Q: The target is 40S ribosomal protein S7 from Pentapetalae, with this sequence: MYTSRQKIHKDKDAEPTEFEESVAQALFDMENTNQELKSELKDLYINSALQIDVSGNRKAVVIHVPYRLRKAFRKIHVRLVRELEKKFSGKVPFELFSY

The starting binder is a nanobody, numbered sequentially along its chain: DVQLVESGGGLVHPGGSLRLSCAASGRTDGIFINGWFRQAPGKDREFVAAIFWISRATYYADSVQGRFTISRDNDKNSVYLQMNSLKPEDTAVYYCAAGALDSRKGKLTQYNYWGRGTQVTVSS

Modelled complex:
Amino acid sequence: MYTSRQKIHKDKDAEPTEFEESVAQALFDMENTNQELKSELKDLYINSALQIDVSGNRKAVVIHVPYRLRKAFRKIHVRLVRELEKKFSGKVPFELFSY
Amino acid sequence: DVQLVESGGGLVHPGGSLRLSCAASGRTDGIFINGWFRQAPGKDREFVAAIFWISRATYYADSVQGRFTISRDNDKNSVYLQMNSLKPEDTAVYYCAAGALDSRKGKLTQYNYWGRGTQVTVSS
Repeated sequence: MYTSRQKIHKDKDAEPTEFEESVAQALFDMENTNQELKSELKDLYINSALQIDVSGNRKAVVIHVPYRLRKAFRKIHVRLVRELEKKFSGKVPFELFSY
Repeated sequence: DVQLVESGGGLVHPGGSLRLSCAASGRTDGIFINGWFRQAPGKDREFVAAIFWISRATYYADSVQGRFTISRDNDKNSVYLQMNSLKPEDTAVYYCAAGALDSRKGKLTQYNYWGRGTQVTVSS
């Protein structure tokens, strides 16, 4: 079934984690349901997503995006992060970065 | 691939201030978070502050909130910790840390690079 796997590309035959699959699913859902982001998410994908402990009790999500897509992600950064935070309980900040 | 070097530590009286610097070199374009940690004699290393590279969002331990400020230079690979209203309990070795993409594994790794530390002593 062609769904969220189009939104995440791993190197060297690695499989996405369950968490990464949930982020990819959120991006896929957003592309299909959010009219403001639909065209801007087309053809975008991420490399990885990691939940980190910032300060013991506080967590954040860091999403690695491909360097060649960095400008496209920067263009929608604020809107994208806002929607992702809604999908993930609104209490976990998201950070996007490109290598 | 990333080297971190702290500076700015020293001896200061209670109520004083110090500014710590952390210079990053090497493959720094993969850094997504910088942090400061500290370890007092006989205690576990503890979190002090963190800053995300792109968003600049900051986080602080409760014990330093309102007294310490983490920042980074826009044009430099440098991170700073401004420490104000210092107390004797702030005495510790302060370590700079960075979380960076591990290019060999293609995945993000939290706080995988550490400096050697700089001593901060707050004493009468």

A: All structures and effects on binding here are a model's predictions, plausible guesses rather than measurements.

Q: Do F32→L in CDR1, F52→L in CDR2 and L108→V in CDR3 weaken or strengthen the predicted grip?

A: They weaken it. In the parent, the best design so far, these side chains cover a hydrophobic patch including target I52, V62 and F97. Afterward, binder L32 only grazes the target, L52 moves to target L96, and V108 keeps just target L50. The binder shifts, suggesting that shrinking all three leaves the patch poorly filled.

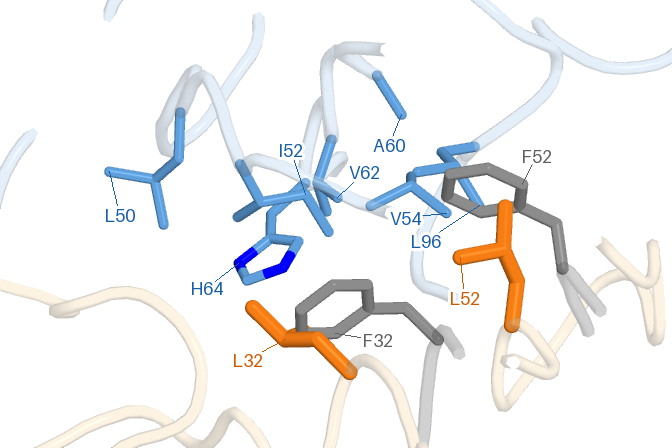
F52→L and F32→L near target I52, V62 and L96, with old side chains gray, new ones orange and target residues blue. Only one of the repeated predictions is pictured each time, with dashes for its possible hydrogen bonds; some don't hold up in repeat predictions, and the text doesn't count them.

Q: Is the candidate with R27→E in CDR1, S55→R in CDR2 and R104→D in CDR3 predicted to improve on the parent?

A: No, it is a step backward. Binder R55 forms a salt bridge with target E85, but gives up serine's hydrogen bonds to target E95. Binder E27 loses arginine's hydrogen bond to target Y99, and position 104 stays unengaged. The new charge pair apparently cannot offset the losses.

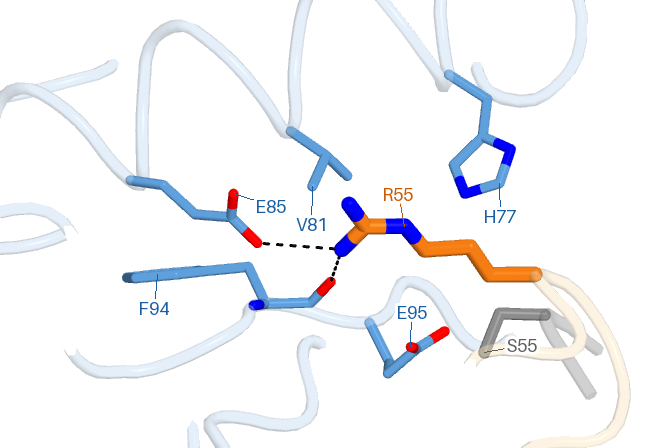
S55→R beside target H77, V81, E85 and E95.

Q: Does K105→E in CDR3 improve the computed affinity?

A: No, it holds steady. The lysine has no stable contact and the glutamate merely brushes target D11, which may explain why reversing the charge matters little. Hydrogen bonds to target Y99 and E95 lapse elsewhere without evident cost.

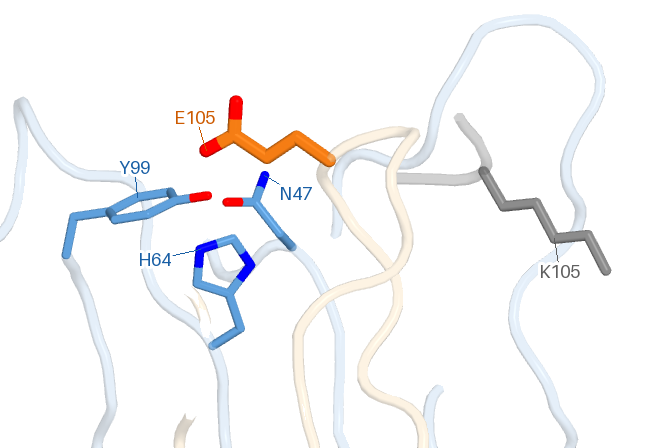
K105→E near target N47, H64 and Y99, with the old binder laid onto the new pose.

Q: Do L101→P, R104→L, Q110→E and Y111→F, all in CDR3, make a better predicted binder?

A: No, a worse one, with no reliable placement. In the parent, binder L101 rests on target H64, F97 and Y99, and Q110 hydrogen-bonds to the backbone of target D53. Proline may distort the loop, and glutamate may repel that aspartate, but neither is tested alone.

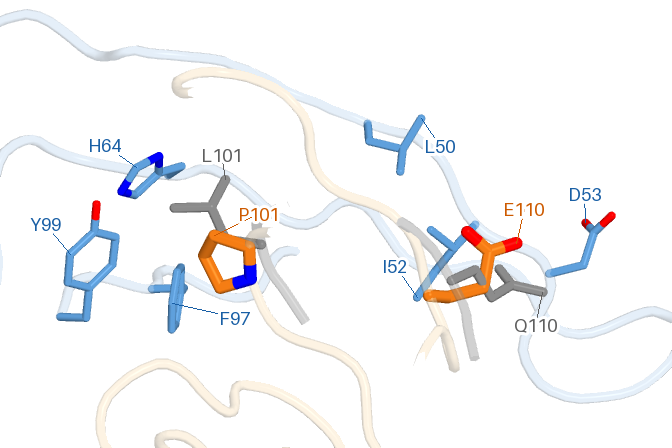
Q110→E and L101→P near target D53, H64, F97 and Y99.

Q: Do F52→Y, I54→T and S55→A in CDR2, with L108→V, strengthen modelled binding?

A: No, it gets far weaker, and the pose is uncertain. Tyrosine adds a hydroxyl where binder F52 meets target I52, V54 and V62, while alanine removes the hydroxyl that bonds to target E95. Threonine and valine also offer less hydrophobic surface. Any of these could contribute.

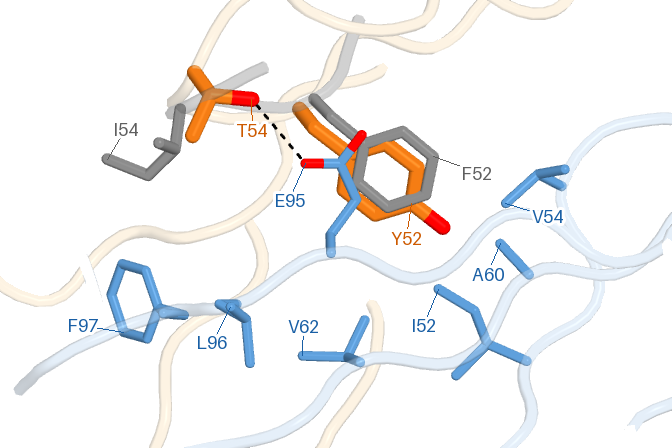
F52→Y and I54→T near target I52, V62 and E95.

Q: Can F32→D, F52→L, R104→K and L108→F be regarded as beneficial in the model?

A: No, they are highly detrimental, leaving no trustworthy pose. Aspartate puts a charge where binder F32 lies against target I52, V62 and F97, which is probably costly. The larger ring at binder 108 might also crowd that patch.

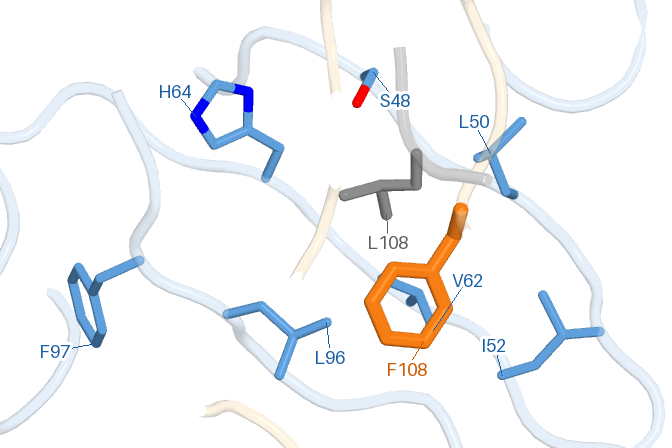
L108→F near target L50, V62, H64 and F97.

Q: Do F32→Y and I33→V in CDR1, with I54→A and R104→L, loosen or tighten the predicted grip?

A: Neither, it is essentially unchanged. Binder Y32 keeps phenylalanine's contacts with target I52, V62 and F97, so a hydroxyl seems tolerable here. Binder 33 and 104 remain marginal. A54 loses the backbone hydrogen bond to target E95, while binder Y59 gains a bond to that glutamate, perhaps compensating.

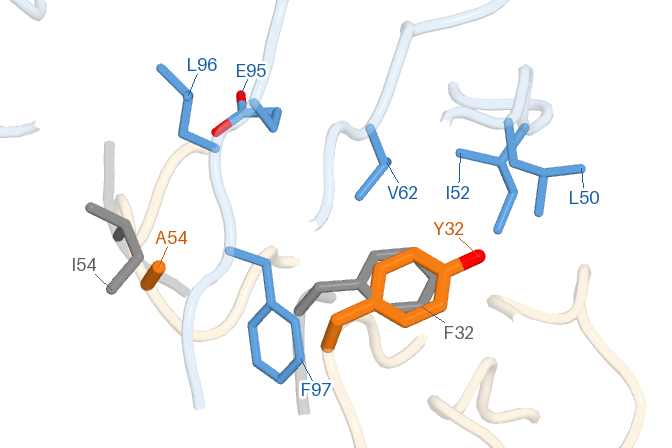
F32→Y and I54→A near target I52, V62, E95 and F97.

Q: Is the candidate with D29→T in CDR1, F52→W, L101→F and Y111→F predicted to surpass the parent?

A: No, it falls behind and cannot be placed with confidence. Binder F52 already fits closely among target I52, V54, A60 and V62, so tryptophan may be too bulky. The contacts of binder D29 and L101 with target Y99 could also suffer.

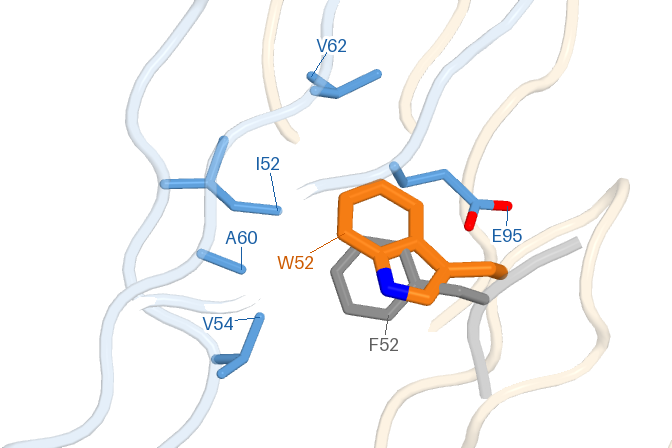
F52→W near target I52, V54, A60 and V62.

Q: Do G30→V and I33→M in CDR1, with L101→Q and Q110→I, raise the expected affinity?

A: No, it is steady. The CDR1 positions contribute little contact before or after. Polar binder Q101 keeps target Y99 but leaves H64 and F97, and I110 keeps target I52 but cannot make glutamine's side-chain hydrogen bond. New bonds from binder Y60 and Y111 to the backbone of target R58 and V54 may balance this.

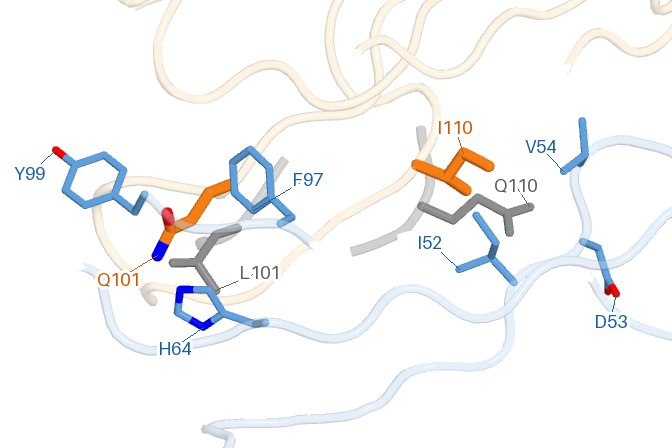
Q110→I and L101→Q near target I52, D53 and Y99.

Q: Does combining F32→L, Y59→F in CDR2, and L108→V and T109→L in CDR3 improve on the parent's predicted binding?

A: Yes, and this candidate becomes the parent. The pose shifts, and binder F59, lacking the hydroxyl, adds target R58 and A60 to its contacts with V54 and P93. Binder L32 lies on target V62, E95 and F97, V108 disengages, and L109 is peripheral. F32→L and L108→V also appear in a weaker candidate, so context seems to matter, and no single mutation can be credited.

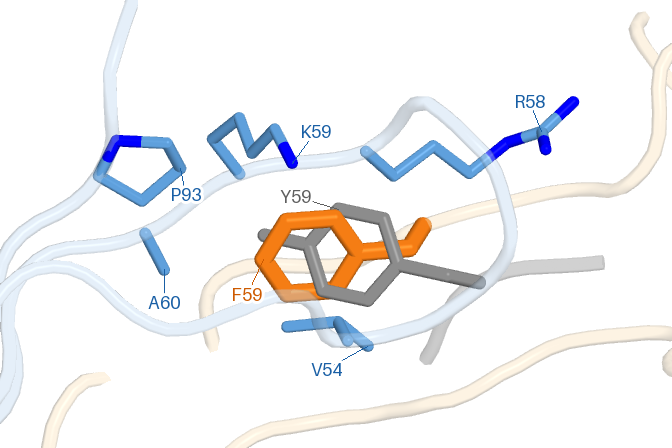
Y59→F among target V54, R58, A60 and P93.

Q: Do F52→L, with L101→W and K107→R in CDR3, strengthen computed binding?

A: Yes, and all three are carried forward. Binder L52 keeps phenylalanine's contacts with target A60 and E95. Position 101 moves from target I52 and V62 to H64 and F97, whose rings plausibly suit a broad indole. Binder V108 now reaches target I52, while R107 largely lets go of target L50.

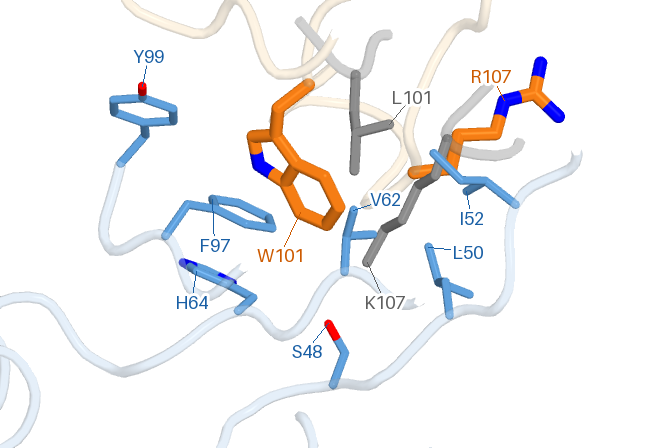
L101→W and K107→R near target L50, H64 and F97.

Q: Are G30→S, A57→I in CDR2, F59→Y and W101→L predicted to be beneficial?

A: No, they are detrimental, and the binder moves. Binder L101 gives up target H64 and F97, I57 loses alanine's contact with target P93, and Y59 loses target R58. Binder S30 touches nothing consistently. The loss of packing at both ends of the interface probably explains the decline.

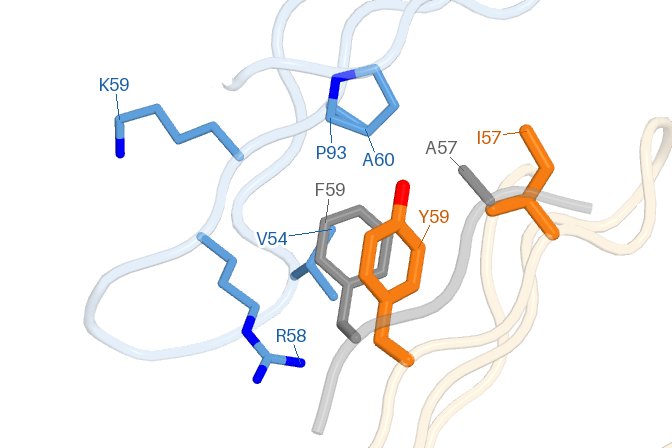
F59→Y and A57→I near target V54, R58 and P93.

Q: Do S55→E, F59→Y and Y111→L weaken or strengthen the modelled grip?

A: They weaken it greatly, and no dependable pose emerges. Binder S55 makes a backbone hydrogen bond to target E95, so glutamate here may bring like charges together. Leucine also cannot supply the hydrogen bond from binder Y111 to the backbone of target V54.

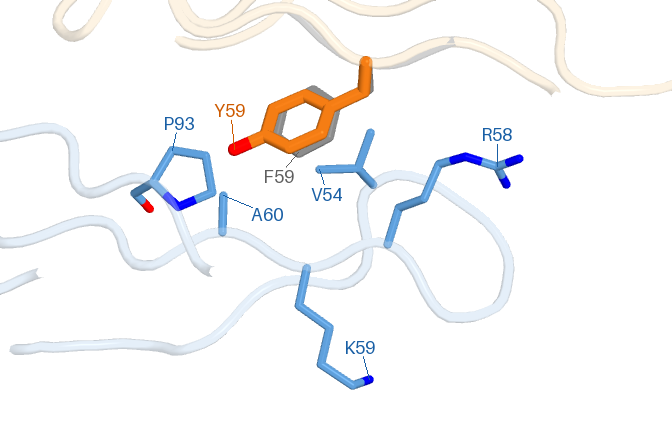
F59→Y near target V54, R58 and P93, with the candidate laid onto the earlier design's pose.

Q: Is A100→T in CDR3 predicted to improve on the parent?

A: Yes, and it joins the parent. Neither residue contacts the target steadily, so the effect looks indirect. Neighboring binder W101 gains target Y99, while binder Q110 stops packing against target D53. The branched threonine may reposition the loop, though the contacts do not establish that.

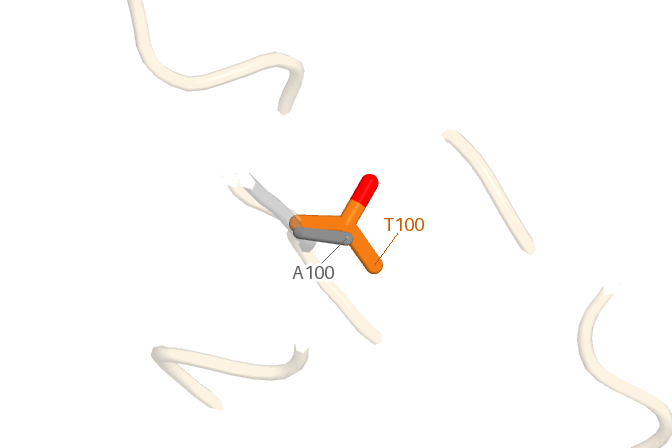
A100→T, with no target residue close enough to be drawn.

Q: Does L52→F improve the computed affinity?

A: No, it drops. The restored ring adds target I52 and V62 to leucine's A60 and E95, but binder W53 loses its backbone hydrogen bond to target E95, and binder A57 leaves target P93. In this parent, the larger residue seems to unsettle CDR2 despite touching more of the target.

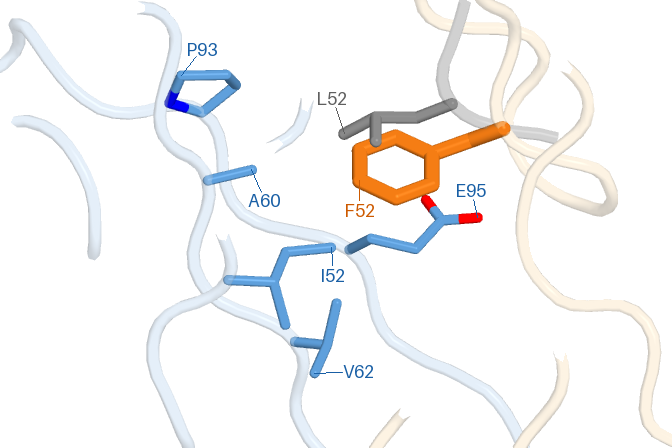
L52→F among target I52, A60, V62 and E95.

Q: Is the L32→T candidate a better predicted binder than the parent?

A: No, it is much worse. Binder L32 rests on target F97 and Y99, whereas the shorter, more polar threonine reaches only target V62. Binder I31 also loses its backbone hydrogen bond to target Y99. Leucine probably holds CDR1 against this aromatic end of the target.

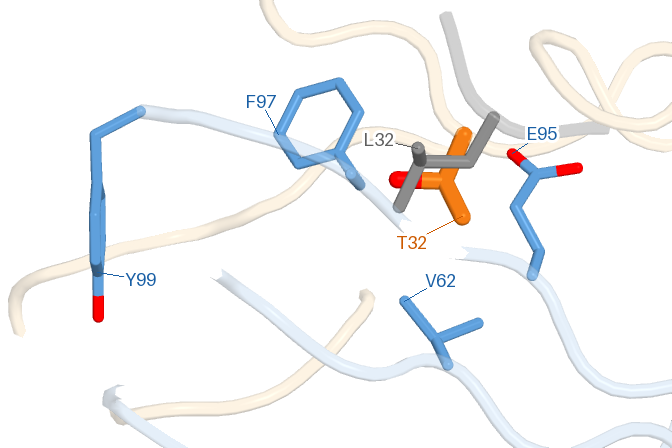
L32→T near target V62, F97 and Y99.

Q: Do I33→G, F59→Y and W101→L strengthen modelled binding?

A: No, it gets weaker. Glycine removes binder 33's packing on target V54, and L101 trades target L50, H64, F97 and Y99 for I52 and V62. The pose shifts and CDR1 loses its hold on target Y99. Binder Y59 gains a hydrogen bond to the backbone of target K59, apparently too little to compensate.

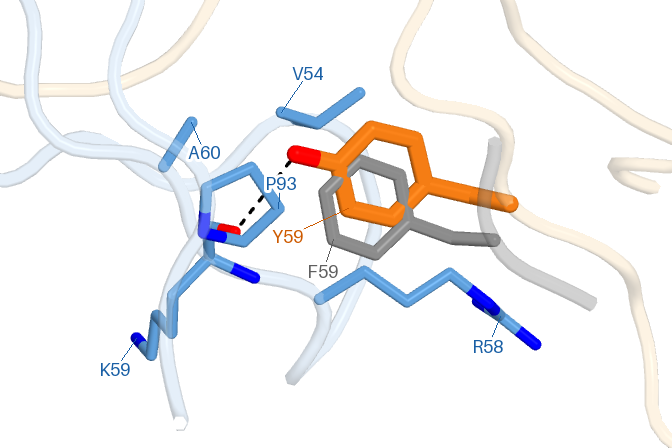
F59→Y beside target V54, R58, K59 and P93.

Q: Can D29→F and I33→N, with S103→A in CDR3, be expected to help engage the target?

A: No, they hurt considerably. Binder 29 only skims target Y99 either way, and 103 stays clear. Polar N33 abandons isoleucine's packing on target V54, a plausible cause. Backbone hydrogen bonds from binder I31 to target Y99 and binder W53 to target E95 also disappear.

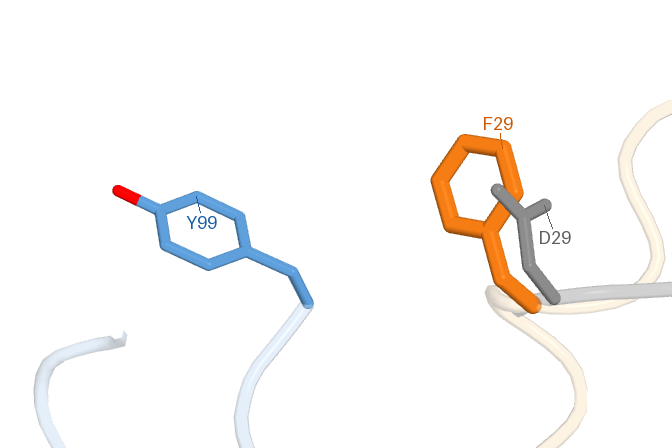
D29→F near target Y99.

Q: Do L32→M, L52→Y and F59→S weaken or strengthen the predicted grip?

A: They weaken it sharply, leaving the placement unresolved. Serine removes the ring that binder F59 lays on target V54, R58 and P93. Tyrosine adds bulk beside target A60, and flexible methionine replaces the leucine on target F97 and Y99. Their separate effects are unknown.

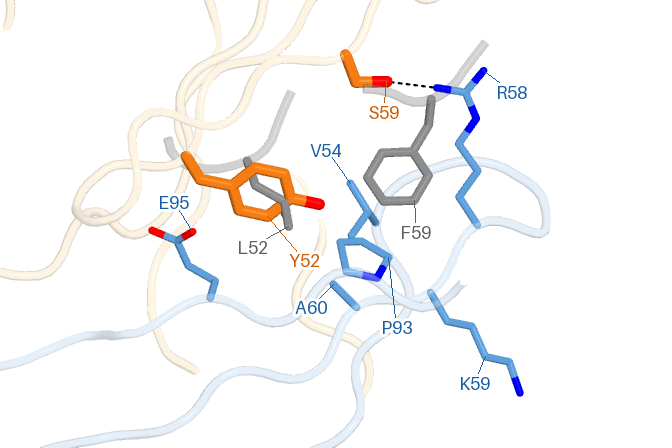
L52→Y and F59→S near target V54, R58, A60 and P93.

Q: Which design is best overall?

A: The A100→T candidate, which also carries F32→L, F52→L, Y59→F, L101→W, K107→R, L108→V and T109→L. It is predicted to bind far better than the start, with a confidently modelled interface.

Its sequence is: DVQLVESGGGLVHPGGSLRLSCAASGRTDGILINGWFRQAPGKDREFVAAILWISRATFYADSVQGRFTISRDNDKNSVYLQMNSLKPEDTAVYYCAAGTWDSRKGRVLQYNYWGRGTQVTVSS

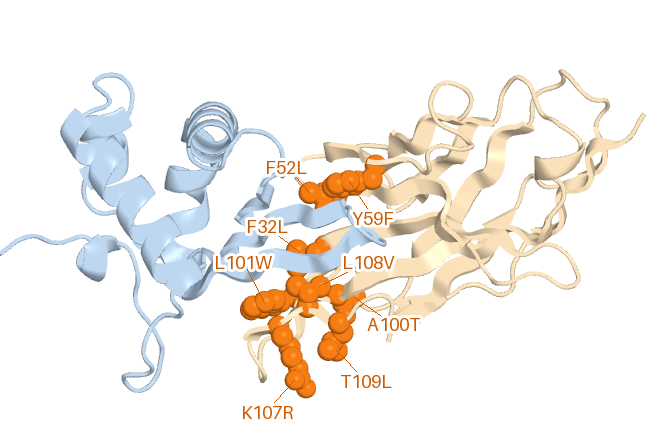
The whole final complex, with the target pale blue, the binder pale orange and side chains that differ from the start as orange spheres.

Q: What does this target want from a binder?

A: The predictions favor hydrophobic cover for its exposed strands, edged with hydrogen bonds. At one end, they favor binder L32 on target F97 and Y99, and W101 across target L50, H64, F97 and Y99, with T100 seemingly helping indirectly. At the other, binder I33 and framework F47 meet target V54, while F59 spans target V54, R58 and P93. Tryptophan at 101 and phenylalanine at 59 are supported only by grouped mutations.

Between these, the final pose prefers leucine to phenylalanine at binder 52, preserving the backbone hydrogen bonds from binder 53 to 55 to target E95. Binder I31, Y60, Q110 and Y111 add bonds to target Y99, R58, D53 and V54, respectively.

In this setting, the predictions argue against threonine at binder 32 and extra bulk at 52. Less directly, they disfavor a charge at 32 or 55, and glycine or asparagine at 33. An added salt bridge or extra packing does not appear to pay when it disrupts the surrounding fit.